User: The target is an ester cyclase from Alphaproteobacteria.

Target sequence: MQRAMRRAFRSGSGIGGNLRTGCARLLVFFFQCDKSMFAWRPQSREPVNQKEQIMPVGNETNLRGDDPTLSQRARELIRIGEIGIARENAAEMSKFFHPDFRFYGPDGGALTREELWDFFAACRAAFDDFAVTRQQIFEDRQYLGARTTFSGIFARPFTASPVGTIQPSGKPMFFNINNVFGYAPDGTLIEEWAQYDSRLFLERLGVRLIPASA

Starting binder: SNLRVRVMVYILASGKLQVIIIVVDDDGDEKIVVVTTEPDPDGNTEVTVNFKDKDGDPVEIIVKVAPLP

Expert: All structures and outcomes here are computed predictions, unverified by measurement.

User: Is the binder worse after V7K+V59Y+E60Y than the starting design, our reference?

Expert: Yes, it is predicted to bind worse. In the reference, binder V7 rests against target F29 and F31, V59 grazes target R25 and I54, and binder E60 pairs its backbone with target R25 and L27. Lysine may be a poor fit beside two phenylalanines, but this candidate cannot be placed reliably on the target, and any of its edits could be responsible.

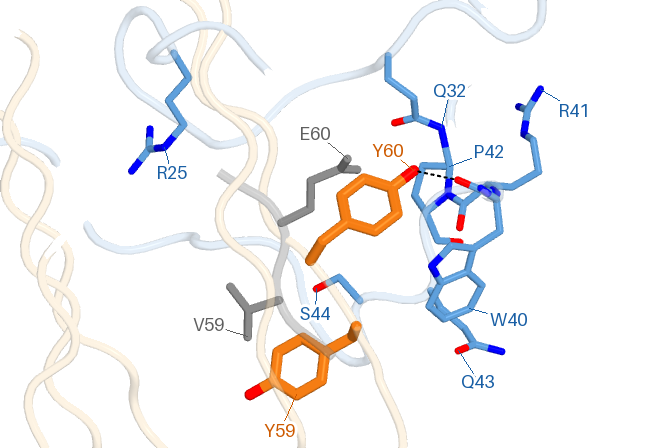
Binder edits E60Y and V59Y are shown with target residues including R25, Q32 and W40, with old side chains gray, new ones orange and the target blue. Here and below, any dashes link polar atoms that lie close in one sampled model; a bond that most other predictions lack is treated as absent in the text.

User: Does binding get worse or better with S1K+V5Y+R6T?

Expert: Worse, the prediction says. In the binder's first strand, V5 sits among target L27, F29 and I54, and R6 forms a salt bridge with target E60. Binder S1 makes backbone hydrogen bonds to target R25 and E52. Tyrosine might crowd the valine's site, and threonine cannot keep the salt bridge, though the new binding geometry is too uncertain to confirm either cause.

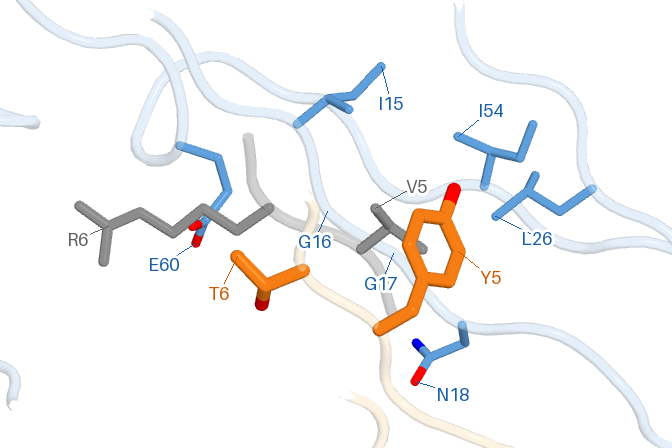
Binder edits V5Y and R6T appear with target residues including L26, I54 and E60.

User: Does the E30K candidate gain or lose affinity?

Expert: It loses predicted affinity. Binder E30, in the third strand, forms a salt bridge with target R204. No dependable pose emerges for the lysine version, but replacing an attraction with two positive charges is a plausible reason for the loss.

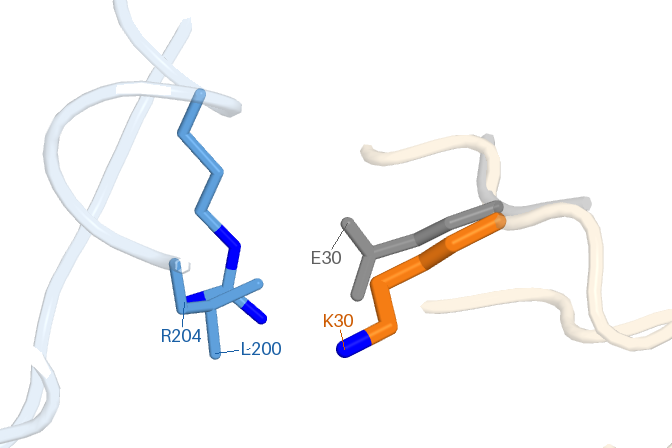
Binder edit E30K is laid onto the reference pose, with target L200 and R204.

User: Suppose M8I+I22M+E60I were introduced. What would happen to binding?

Expert: It would be expected to weaken. Binder M8 and I22, in the first and second strands, both touch target F174, while binder E60 lies against target L26 from the fifth. Reshaping the side chains around F174 could spoil their fit, but the candidate's placement is uncertain and the edits cannot be separated.

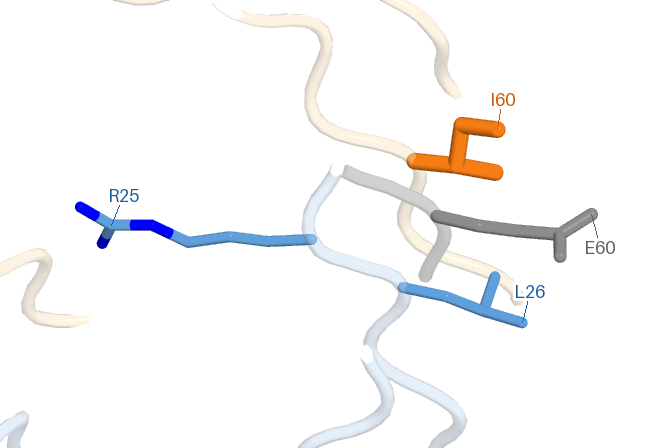
Binder edit E60I is shown with target R25 and L26.

User: Is the binder worse than the reference after Q18V?

Expert: Yes, its modelled binding is worse. Binder Q18, in the second strand, hydrogen-bonds to target S151. A valine side chain cannot do that, which may explain the result, although its own contacts are unclear. The starting design remains the reference.

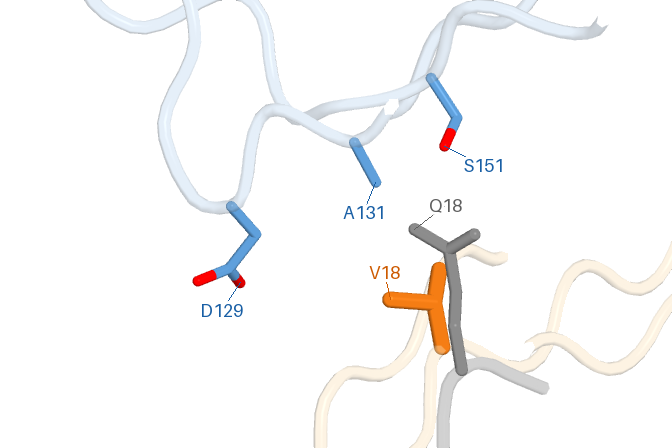
Binder edit Q18V appears with target D129, A131 and S151.

User: With I11Y, does binding get worse or better?

Expert: Far better, by prediction, and this candidate becomes the reference. Binder I11, late in the first strand, touches target R64 and makes a backbone hydrogen bond to N62. Tyrosine keeps that bond but not the R64 contact. The binder also shifts: its V7 and V9 meet target F30, its V5 trades target L27 for L26, and its S1 and L3 lose contacts with target R25. The gain may come from this reseating, since the tyrosine's own contacts don't explain it.

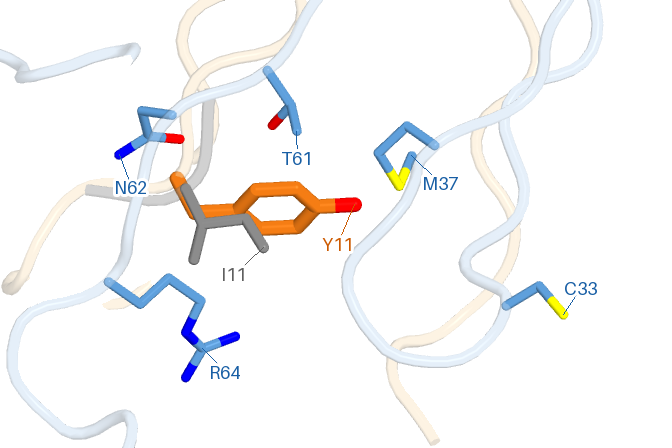
Binder edit I11Y is shown with target C33, M37, T61, N62 and R64.

User: Does Y11V gain or lose affinity?

Expert: It loses a great deal of computed affinity, so Y11 stays. Valine keeps the backbone bond to target N62 and adds contacts with target C33 and R64. But the pose moves again, and binder V7 loses its contact with target F30 and its backbone pairing with G58. With both isoleucine and valine far behind tyrosine, the position seems to prefer a large aromatic side chain to a beta-branched one.

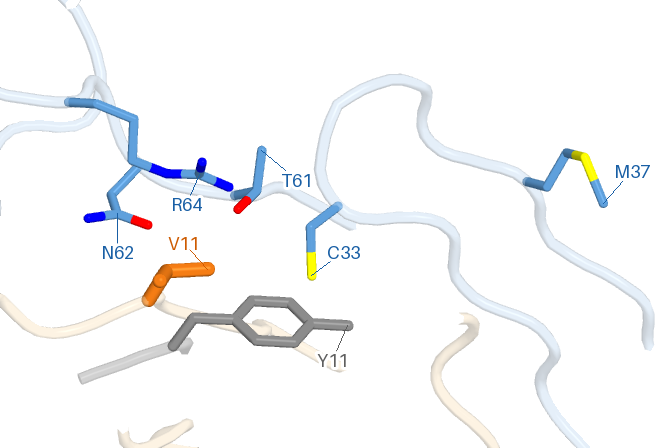
Binder edit Y11V is shown with target C33, M37, T61, N62 and R64.

User: What would happen if V34L were introduced?

Expert: Binding is predicted to improve, and L34 joins Y11 in the reference. From the binder's third strand, V34 reaches only target P172. Leucine, one carbon larger, also reaches target S151, G152 and I153. Covering more of that surface probably outweighs the lost contact between binder L12 and target A131.

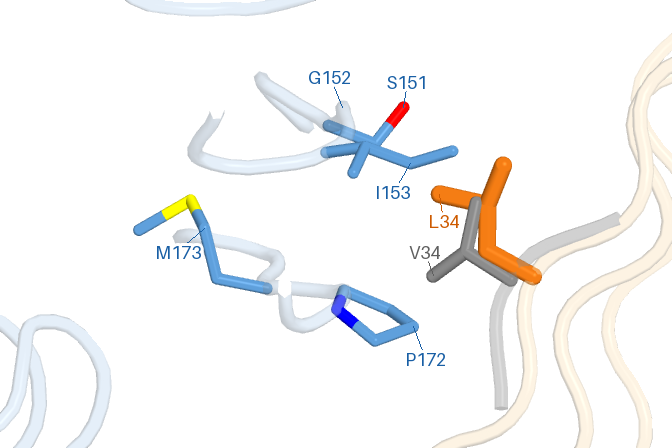
Binder edit V34L appears with target S151, G152, I153, P172 and M173.

User: Does M8H+Y11P+K64F make a worse binder than the reference?

Expert: Yes, far worse in the prediction. Histidine at binder position 8 loses methionine's contact with target F174. Proline at 11 keeps the backbone bond to target N62 but loses R64, which Y11 touches in this reference. At binder position 64, backbone pairing moves from target V28 and F30 to F29 and F31. Lost packing and proline's poor fit in strands are plausible causes, but neither is isolated.

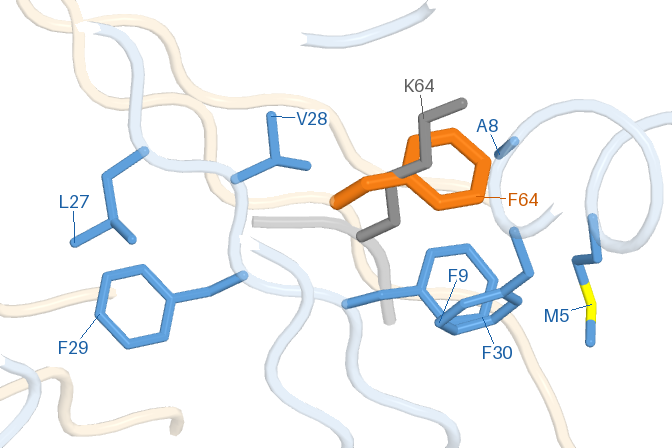
Binder edit K64F is shown with target residues including L27, V28, F29 and F30.

User: Is binding worse or better with Y10F+I22H+V33F?

Expert: Better, as modelled, and all three edits enter the reference. Without tyrosine's hydroxyl, binder F10 gives up hydrogen bonds to target E60 and T149, yet its ring still lies against target T61, N62, T133, Q135 and T149. Binder H22 meets target F174 as isoleucine does, and F33, like valine, only brushes target P172. Elsewhere, binder R6 gains a hydrogen bond to the backbone of target G58, and binder I32 reaches target M173. No single edit can take the credit.

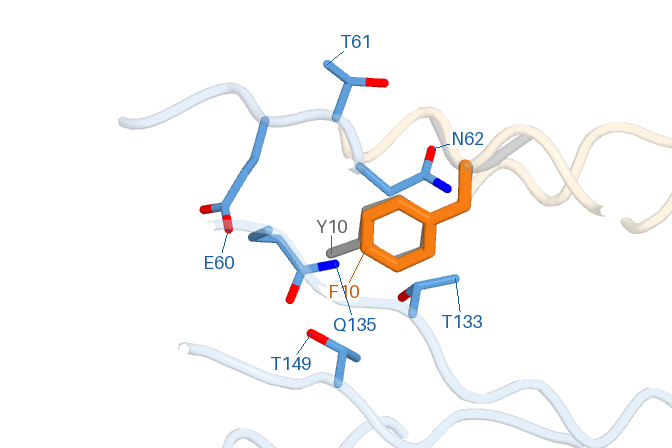
Binder edit Y10F appears with target E60, T61, N62, T133, Q135 and T149.

User: Tell me whether V59E gains or loses affinity.

Expert: Neither; predicted affinity is about the same, and V59 stays. Glutamate keeps this fifth-strand position's contact with target R25 and adds a salt bridge to it. The cost of drawing charged groups away from water may cancel the attraction.

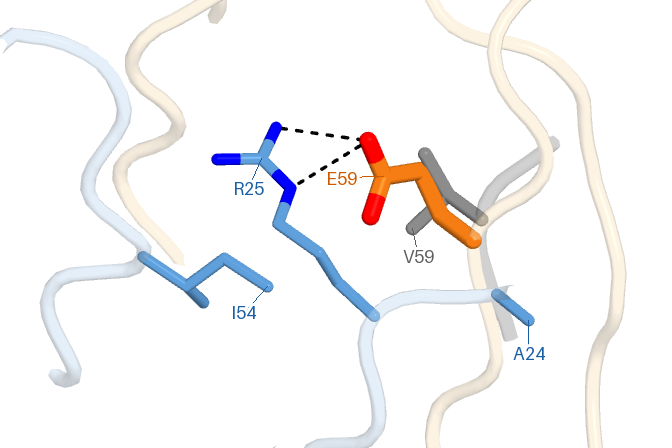
Binder edit V59E is shown with target A24, R25 and I54.

User: Suppose the edit were I61V. What would binding do?

Expert: Little change is expected, so the reference keeps I61. Both side chains touch target F29 from the binder's fifth strand, suggesting that isoleucine's extra carbon contributes little there.

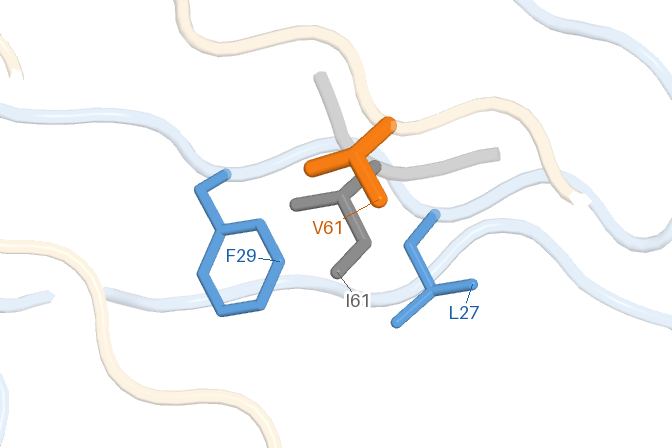
Binder edit I61V appears with target L27 and F29.

User: Is the binder worse after Q18D+F33P+P58V?

Expert: Yes, it is predicted to bind far worse. In the reference, binder Q18 hydrogen-bonds to target S151 and the backbone of D129, while binder P58 touches target A24 and pairs with the backbone of R25. Aspartate is shorter than glutamine and could repel D129. Binder F33 hardly contacts the target, but proline there could disrupt the third strand. These remain guesses, as the edits come together and give no trustworthy pose.

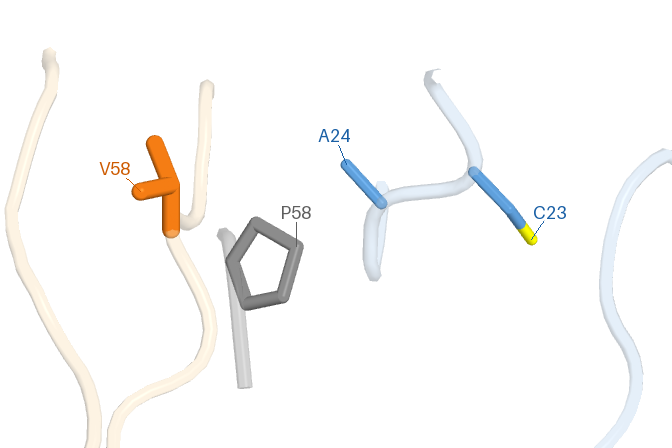
Binder edit P58V is laid onto the reference pose, with target C23 and A24.

User: Does K64I make binding worse or better?

Expert: Neither, according to the prediction, and K64 is retained. Isoleucine preserves the backbone pairing with target F29 and F31 and the contact with F30, while exchanging target V28 for A4. The backbone may matter more here than lysine's charge.

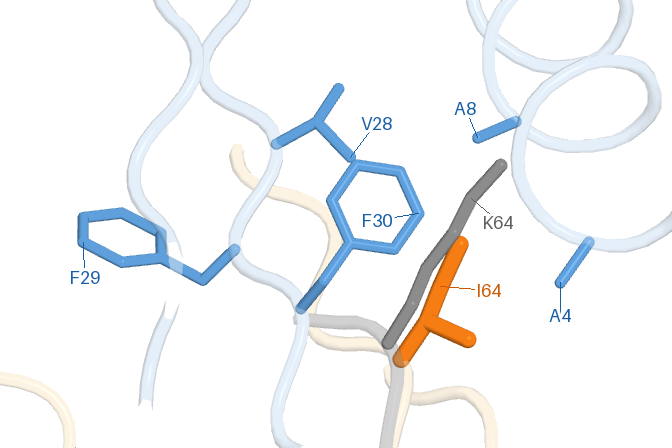
Binder edit K64I is shown with target A4, A8, V28, F29 and F30.

User: Does the S1Q+L34Q+E60M candidate gain or lose affinity?

Expert: It loses modelled affinity, so the reference stands. Binder Q1 lacks serine's backbone pairing with target K51, and Q34 lacks leucine's contact with target S151, while binder M60 keeps glutamate's contacts. Binder Q18 and T36 also lose their hydrogen bonds to target D129. A polar side chain at 34 may unsettle this patch, though the other edits could contribute.

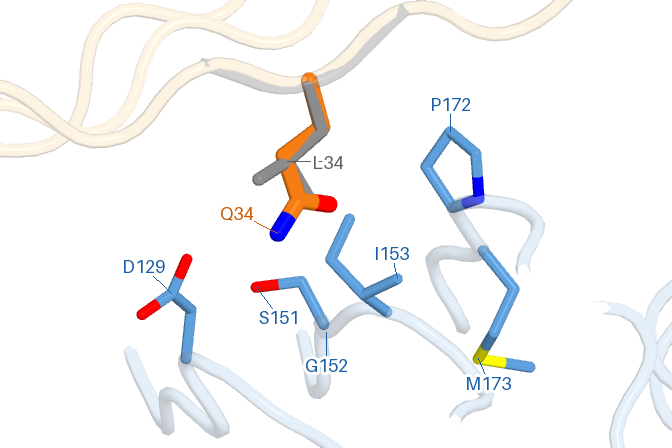
Binder edit L34Q appears with target D129, S151, G152, I153, P172 and M173.

User: Which design is best overall?

Expert: The one carrying Y10F+I11Y+I22H+V33F+V34L. It is predicted to bind far better than the start, and its interface is modelled with confidence.

Final binder: SNLRVRVMVFYLASGKLQVIIHVVDDDGDEKIFLVTTEPDPDGNTEVTVNFKDKDGDPVEIIVKVAPLP

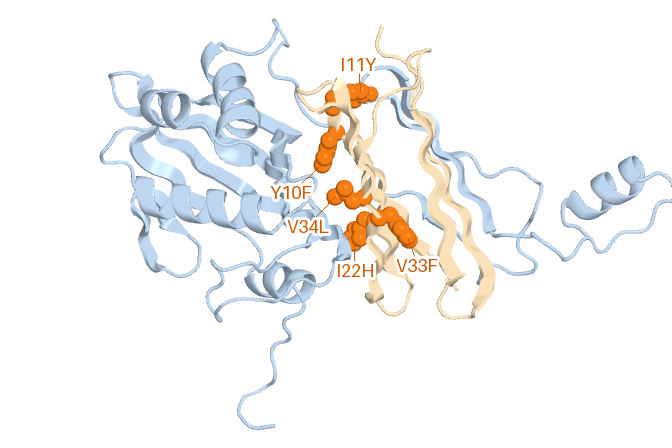
The whole final complex is shown with the target pale blue, the binder pale orange and side chains that differ from the start as orange spheres.

User: What does this target want from a binder?

Expert: The predictions favor backbone pairing along two binder strands: the first with target Q53 through E60, and the fifth with target R25 through F31. Hydrophobic side chains at binder positions 5, 7, 9, 61 and 65 cover target F29 and F31. The clearest side-chain preferences are tyrosine over isoleucine or valine at binder position 11, and leucine over valine at 34, against target I153 and P172.

They also favor keeping an acid at binder position 30 for target R204, and glutamine at 18 for target S151. In the best design, binder M8, I20, H22 and I32 gather around target F174, and the ring of binder F10 covers target T133, Q135 and T149, though F10, H22 and F33 are supported only as a group.

Binder positions 59, 61 and 64 accept glutamate, valine and isoleucine, respectively, with no predicted gain. Avoid a positive charge at 30 and valine at 11 or 18. On the weaker evidence of combined edits, also avoid new prolines within strands, charge or bulk at 5 and 7, and a polar side chain at 34.